# A helical minibinder on a Xanthomonadaceae sensory transduction regulator

The surface covered by this binder, on a sensory transduction regulator from Xanthomonadaceae, consisted mainly of strands and loops that carried aromatic, aliphatic and polar side chains, many of the last acidic.

Target sequence: MKRIVTALLLTATMFGAHAVEPDKAVGRVLEQLDYPYEIDEDGDYKLVFDAGDDRTQLVFVRSSVEEFGSHKIREIWSPGYSSPGKQFPAAVANRLLEDSQDAKLGAWVKQDQLAMFVVKVDANASSTALSEAIDAAMRAADAMENELTETDEY

Starting binder, 70 residues: QDPDTPAGRRRARARELVEKARENGPSSLTEREKLFLKVFIHEQEELRKQFPDFDPDDEVDRDDLLAALQ

Here is the predicted structure of the unmutated complex.
Amino acid sequence: MKRIVTALLLTATMFGAHAVEPDKAVGRVLEQLDYPYEIDEDGDYKLVFDAGDDRTQLVFVRSSVEEFGSHKIREIWSPGYSSPGKQFPAAVANRLLEDSQDAKLGAWVKQDQLAMFVVKVDANASSTALSEAIDAAMRAADAMENELTETDEY
Amino acid sequence: QDPDTPAGRRRARARELVEKARENGPSSLTEREKLFLKVFIHEQEELRKQFPDFDPDDEVDRDDLLAALQ
């Protein structure tokens, strides 16, 4: 049974004058997948998925392409934890590292106060590969967020 | 409502970033600070949907958050 994709339609038209260039190849794939999205002020594609149990999960598909040698890399980000301070509690940091070892696609990255699940794919990935990367990031981040919010400790 | 909880500290951080952007302009926020606010907006909206009796005094003003992201 296919997961129903739910997106909040939020339009931020205040930034229309800035030269932010969304990667149209990403947009074409998301349209082909019938994935609702919003383009944010950085030119990235923001998606919101229904994660069940009245939860939703945020996913960003980056427009920028990272390069390493001949590799051209598309990053998909989904947040799983927002730290109340500059450091993660040690228990959280260790749990994220363990989860990264168990993940088959992607890993946790500390981005200042955020733990972001990051999947890296070829920038020219097929629509199937992109949709699988989005699903991997969404599922990993939702699962960790749900686990860490079972108590008010973190 | 409780500033000593993790949730209260996250709200305090969001308010701090809004004030920084108000005083120094939105461009004073780093990419990572803006990302924190984008995620915070989403999480606050999720809490409001799940708890309709949510105390509005615990919210960070959405218009202030959006202005900080300009």
């Amino acid at each position: 049974m296919k997961r129903i994709v739910t997106a909040l339609l939020l339009t931020a038209t205040m930034f229309g004058a800035h030269a932010v260039e969304p990667d149209k190849a990403v947009g074409r794939v998301l349209e082909q997948l019938d994935y609702p999205y919003e383009i944010d002020e950085d030119g990235d594609y923001k998606l919101v998925f229904d994660a069940g149990d009245d939860r939703t999960q945020l996913v960003f598909v980056r427009s920028s392409v990272e390069e390493f040698g001949s590799h051209k890399i598309r990053e998909i980000w989904s947040p799983g934890y927002s730290s109340p301070g500059k450091q993660f509690p040690a228990a959280v940091a260790n749990r994220l590292l363990e989860d990264s070892q168990d993940a088959k696609l992607g890993a946790w990255v500390k981005q200042d106060q955020l733990a972001m699940f990051v999947v890296k794919v070829d920038a020219n990935a097929s629509s199937t590969a992109l949709s699988e990367a989005i699903d991997a990031a969404m599922r990993a981040a939702d699962a960790m967020e749900n686990e860490l919010t079972e108590t008010d400790e973190y | 409502q409780d500033p000593d909880t993790p949730a209260g500290r996250r709200r305090a951080r969001a308010r701090e970033l809004v004030e920084k952007a108000r005083e120094n302009g939105p461009s004073s926020l780093t990419e990572r600070e803006k990302l924190f606010l984008k995620v915070f907006i989403h999480e606050q909206e999720e809490l409001r949907k799940q708890f309709p009796d949510f105390d509005p005094d615990d919210e960070v003003d959405r218009d202030d958050l959006l202005a900080a992201l300009q």

None of these binders was made or assayed; all structures and outcomes were computed. Each mutant was compared with the parent sequence, meaning the best design up to that point.

## V39K

Binder V39, on helix 2, rested against target P79 and L114. V39K was expected to lower affinity sharply. No reliable binding geometry emerged, so one can only infer that this sequence accommodated a long, charged side chain poorly there.

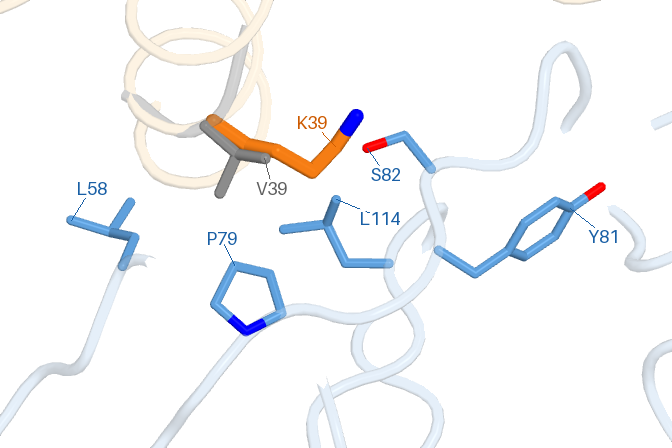
V39K overlaid on the parent pose near target P79 and L114, with the old side chain gray, the new one orange and target residues blue. Only one of the repeated predictions is pictured each time, with dashes for its possible hydrogen bonds; only those that persist from model to model count as bonds in the text.

## R10E, E43Q and R62K

Binder R10, on helix 1, hydrogen-bonded to the target backbone at S82 and Y154. Binder E43 lay near target E145, and binder R62, on helix 3, made no lasting contact. As modelled, the mutations likely disfavored complex formation severely. E10 only grazed S82, while Q43 and K62 stayed unengaged. Glutamate cannot donate arginine's hydrogen bonds, a plausible but unisolated cause.

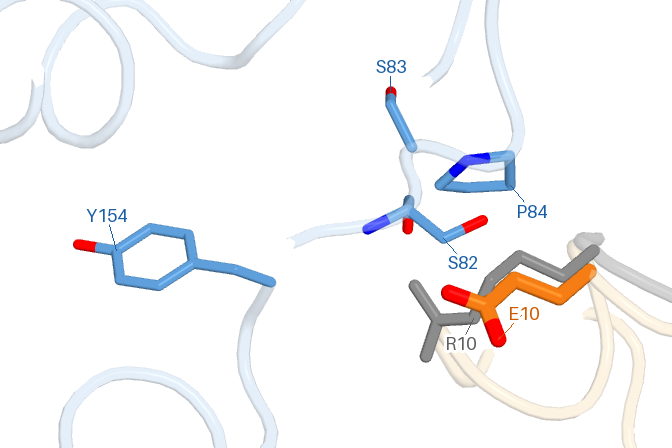
R10E beside target S82, P84 and Y154.

## R10Q, R32K and K38I

Besides the backbone-binding R10, this mutant altered binder R32, which touched target Q111 and D112, and K38, which formed salt bridges with target D40, E41 and D42. By prediction, the combination probably impaired binding greatly. The binder could not be placed confidently, perhaps because several polar attachments disappeared together.

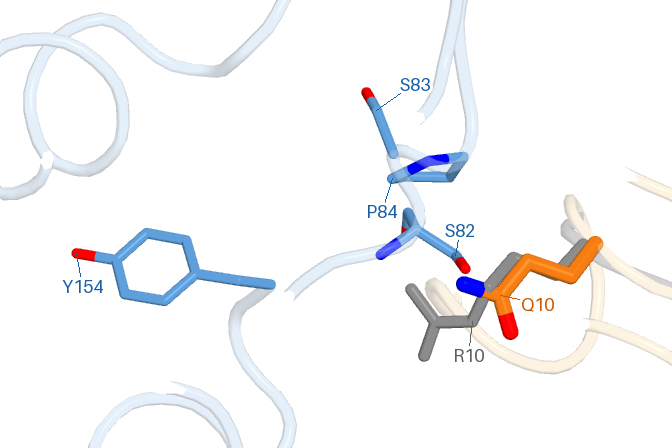
R10Q overlaid on the parent pose near target S82 and Y154.

## R9M, R10Q and L35M

Binder R9 and R10 lay against target P84, and L35 against target F60, W77, L114 and M116. Put simply, these mutations were predicted to make the binder stick less tightly. The pose shifted: M9 still met P84, M35 lacked the L114 contact, and Q10 touched S82 without hydrogen bonding. Glutamine may have been too short to replace arginine.

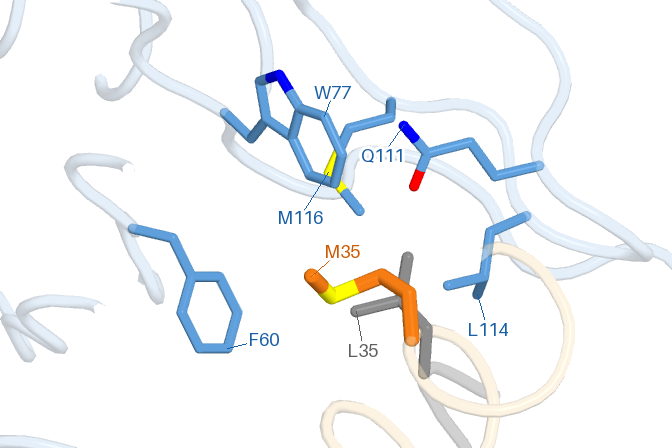
L35M among target F60, W77, L114 and M116.

## P6W

Binder P6, on helix 1, nestled against target P84 and Y154. When P6W was introduced, the modelled complex was far weaker. No dependable pose was found, suggesting that bulky tryptophan could not stand in for proline's compact, rigid ring.

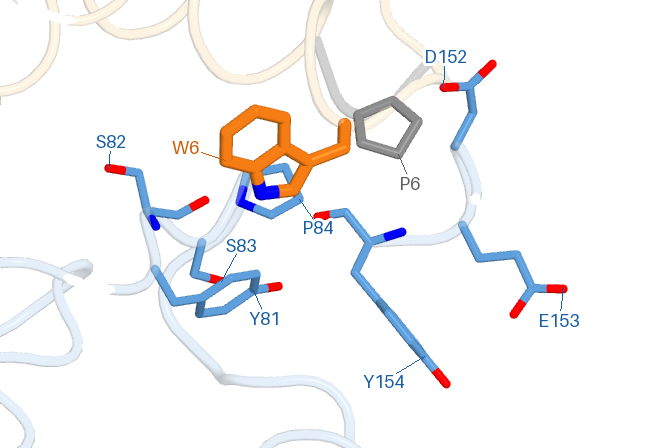
P6W overlaid on the parent pose near target P84 and Y154.

## R13I, F36I and R62K

Binder R13 hydrogen-bonded to target Q113, F36 leaned on that same residue, and binder R62 had no stable partner. The three mutations were expected to lower affinity greatly. I13 touched Q113 without a hydrogen bond, I36 met target L114, and binder R10 lost its bond to Y154. These polar losses may have contributed.

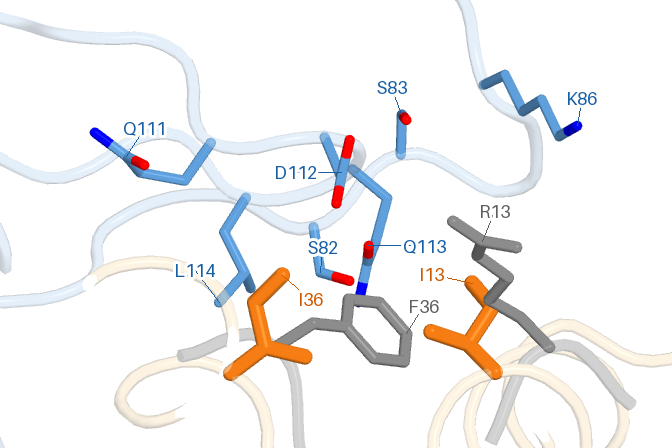
F36I and R13I near target Q113 and L114.

## K38Y

Binder K38 paired with the target's acidic cluster of D40, E41 and D42. In the computation, K38Y likely disfavored complex formation strongly. The pose became uncertain, presumably because this parent relied on salt bridges that neutral tyrosine could not form.

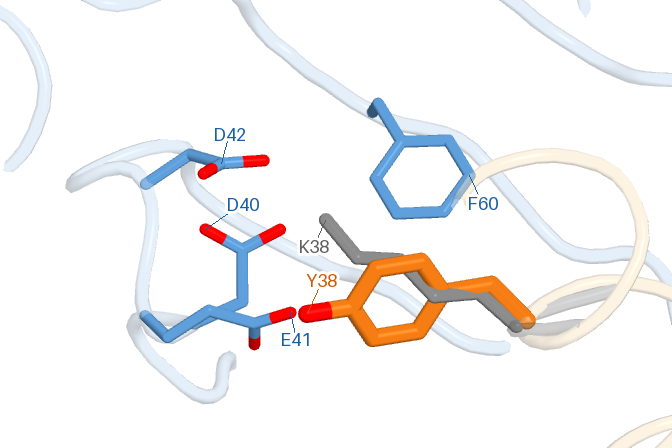
K38Y overlaid on the parent pose near target D40, E41 and D42.

## P6Q, R10T and K49I

Binder P6 and R10 shared the target surface around P84 and Y154, whereas K49 had no persistent contact. These mutations probably impaired binding, according to the prediction. Q6 lay against target Y81 and P84, but T10 merely brushed S82 and P84. Loss of the arginine's backbone bonds was again a possible cause.

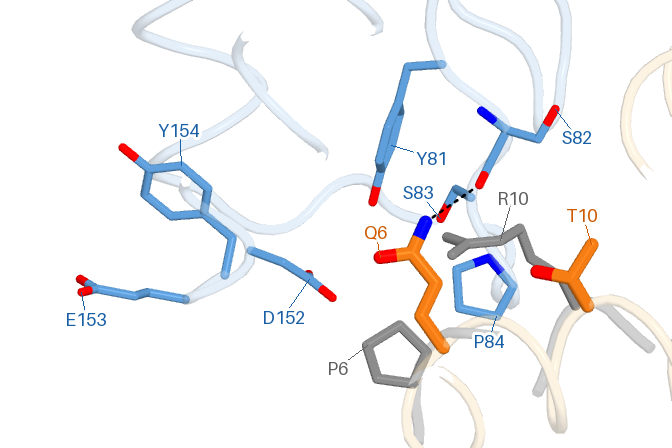
P6Q and R10T near target Y81, S82, P84 and Y154.

## E43N

Binder E43 sat close to another negative charge, target E145. E43N was predicted to leave the binder sticking about as tightly as before. N43 scarcely reached target S82 and E145, and binder E46 now approached E145, so one repulsion may have replaced another.

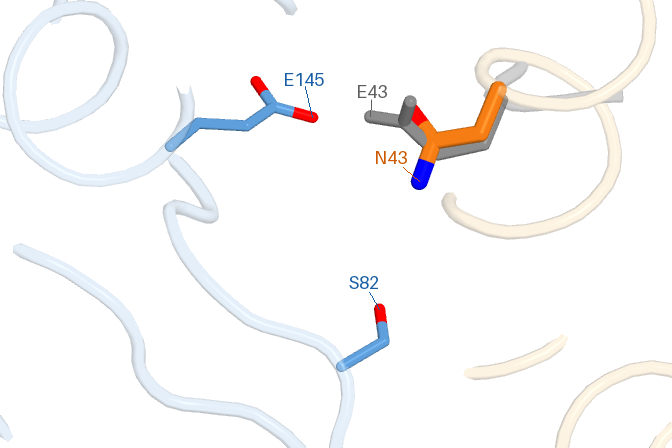
E43N beside target S82 and E145.

## E31A

Binder E31, on helix 2, formed a salt bridge with target R62. When E31A was introduced, the computed complex was about as tight. The bridge vanished and the pose shifted, bringing binder R9 and R10 to target Q113. Either the bridge contributed little or the new contacts compensated.

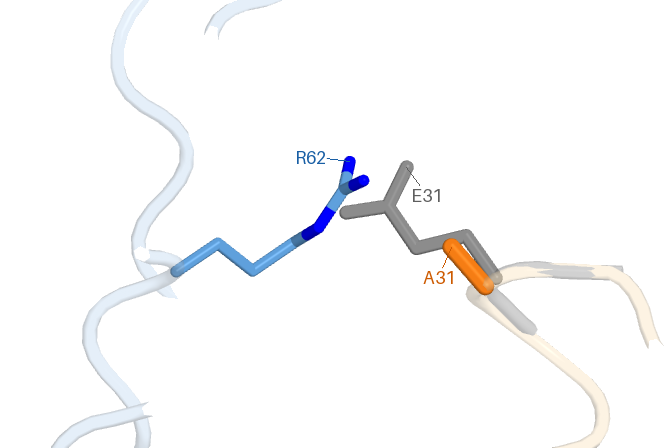
E31A near target R62, with the old binder overlaid on the new pose.

## R9K

Binder R9 rested on target P84. R9K was expected to raise affinity, and this mutant became the parent sequence. K9 kept both the positive charge and the P84 contact, while binder R10 drew away from P84. The contacts did not explain the gain.

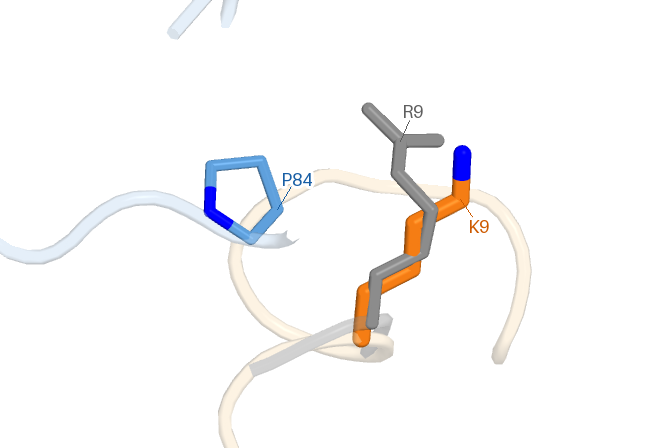
R9K beside target P84.

## V39K in the R9K parent

Binder V39 still lay against target P79 and L114. As modelled, V39K likely disfavored complex formation heavily. Again no trustworthy pose emerged; the change on helix 1 had apparently done nothing to accommodate this lysine.

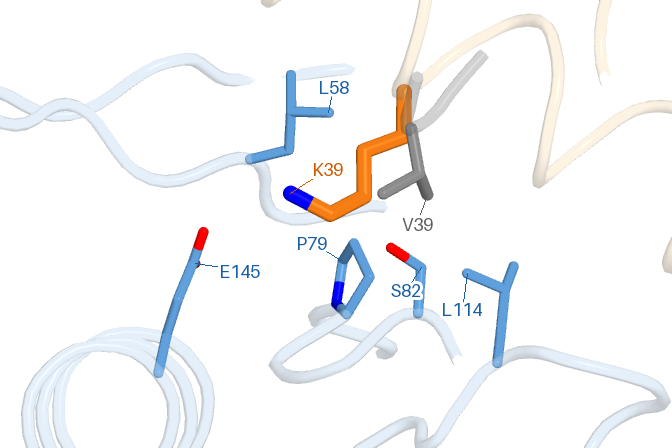
V39K near target P79, L114 and E145.

## P6N, K9F and R10M

Binder P6 and K9 touched target P84, while R10 held the backbone of target S82 and Y154. By prediction, replacing all three probably impaired binding severely. In a shifted pose, N6 hydrogen-bonded to S82, F9 covered target P84 and G85, and M10 met target L114. These contacts seemingly could not replace the original helix 1 arrangement.

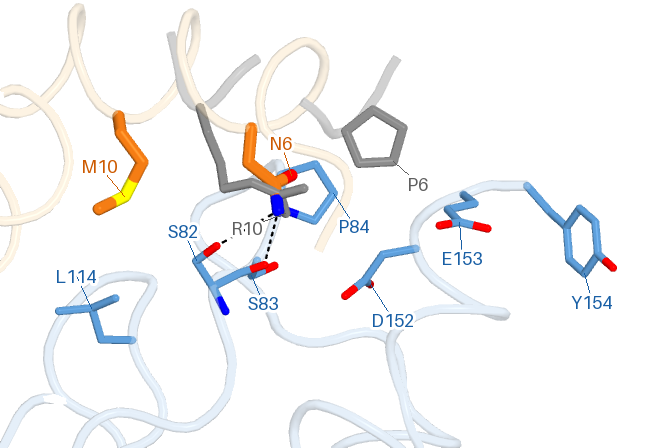
R10M and P6N near target S82, L114 and Y154.

## K38E

Binder K38 bridged to the acidic cluster and also touched target F60. Put simply, K38E was predicted to make this binder stick far less tightly. No pose could be assigned with confidence. Charge reversal plausibly turned this parent's attraction to the cluster into repulsion.

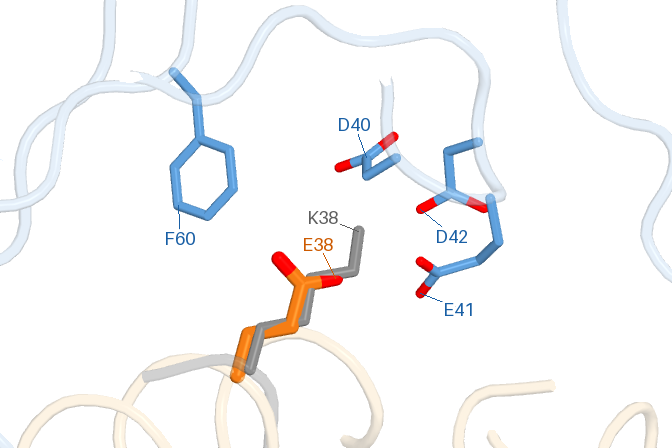
K38E overlaid on the parent pose near target D40, E41, D42 and F60.

## L35V, V39L and Q50D

Binder L35 and V39 covered the hydrophobic patch around target W77, P79 and L114, and Q50 hydrogen-bonded to the backbone of target D54. When these mutations were introduced, the predicted complex was much weaker. Its geometry was unresolved. Altered side-chain shapes or an added carboxylate near D54 could each have been responsible.

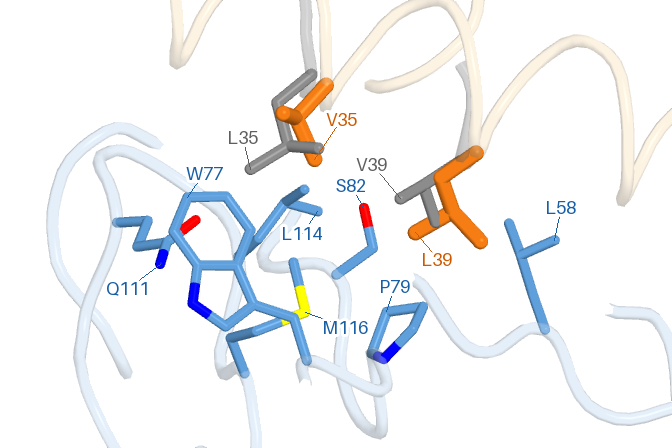
L35V and V39L near target W77, P79 and L114.

## K38N

Binder K38 supplied the parent's salt bridges to target D40, E41 and D42. K38N was expected to lower affinity steeply. The mutant lacked a credible pose, suggesting that a short, neutral amide could not replace the positive charge in this setting.

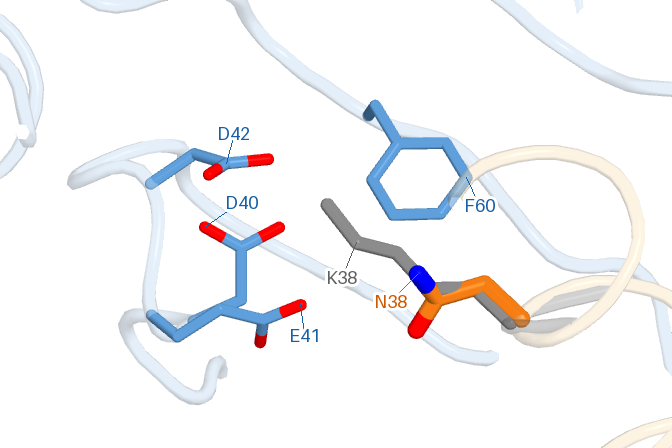
K38N overlaid on the parent pose near target D40, E41 and D42.

## E31K, L35M and V39K

Binder E31 paired with target R62, while L35 and V39 occupied the hydrophobic patch. As computed, the three mutations together likely favored complex formation, and all joined R9K in the parent sequence.

K31 formed salt bridges with target D42 and D44 and lay on W77, despite the like charge of target R62 nearby. M35 kept contact with F60 and W77. K39 ran along target P79, Y81, S82 and L114 and paired with E145, and binder K34 gained a bridge to D42. Lysine's hydrocarbon stem can cover nonpolar surface while its tip reaches a carboxylate, which may explain the fit. Since V39K alone had twice fared badly, its accommodation apparently depended on one or both companions, and no single mutation could be credited.

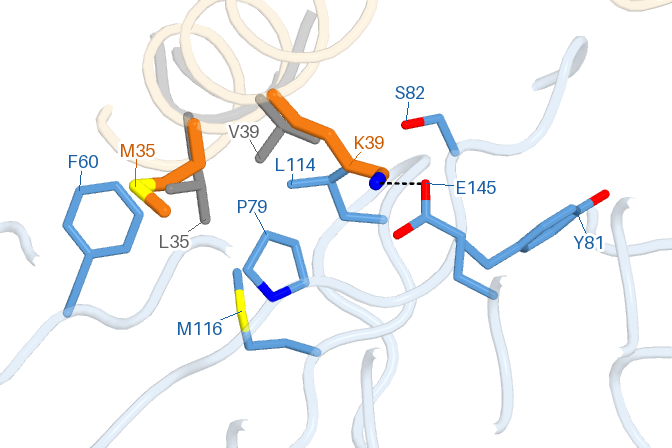
V39K and L35M among target F60, P79, L114 and E145.

## K38E in the parent carrying E31K, L35M and V39K

Binder K38 still engaged target D40, E41, D42 and F60. In this prediction, K38E probably made little difference to binding, and it was not retained. E38 stayed on F60 and paired with target K46, while binder K31 gained a bridge to D40. With K31 and K34 serving the acidic cluster, the charge at position 38 had apparently become dispensable.

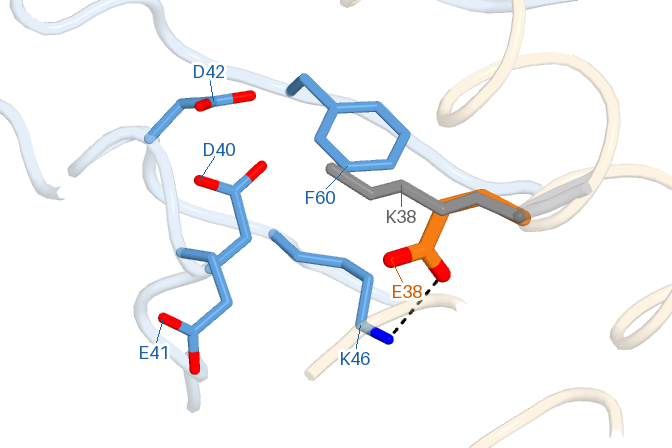
K38E near target D40, D42, K46 and F60.

## K9E, R13N and E46N

Binder K9 touched target P84, while R13 and E46 hydrogen-bonded to target Q113 and T56, respectively. These mutations were predicted to make the binder stick much less tightly. E9 remained on P84, N13 bonded to the P84 backbone instead of Q113, and N46 held T56 and touched target R55. Binder K34 lost its bridge to D42. Removing positive charge from helix 1 may have hurt, but the contacts gave no clear explanation.

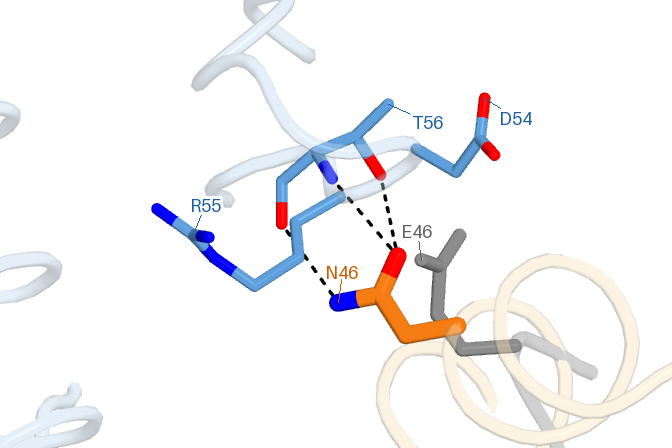
E46N beside target D54, R55 and T56.

## The resulting design

The best design carried R9K, E31K, L35M and V39K. It was predicted to bind better than the starting binder, with a confidently modelled interface.

Final sequence: QDPDTPAGKRRARARELVEKARENGPSSLTKREKMFLKKFIHEQEELRKQFPDFDPDDEVDRDDLLAALQ

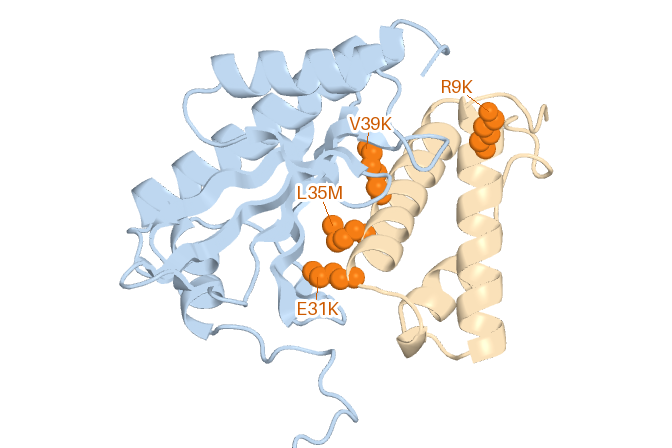
The final complex, with the target pale blue, the binder pale orange and side chains that differ from the start as orange spheres.

## What this target wants from a binder

On binder helix 2, the predictions favored lysines facing the target's acidic D40, E41, D42 and D44. K38 tolerated none of the replacements tried until K31 and K34 also engaged that cluster. The target's F60 and W77 were suited by a hydrophobic leucine or methionine at binder position 35. Position 39 accepted valine, or a lysine reaching target E145, but the latter only alongside E31K and L35M. Binder H42 and E46 supplied hydrogen bonds to target T56, though neither was tested alone.

On helix 1, the predictions favored compact proline at position 6, lysine over arginine at 9, and arginines at 10 and 13 to bond with the target backbone and Q113. Every mutant lacking either arginine fared worse, although each carried other mutations too. The results argued against bulk at position 6, leaving the acidic cluster without a positive partner, and assuming that a mutation would behave the same way once its neighbors had changed.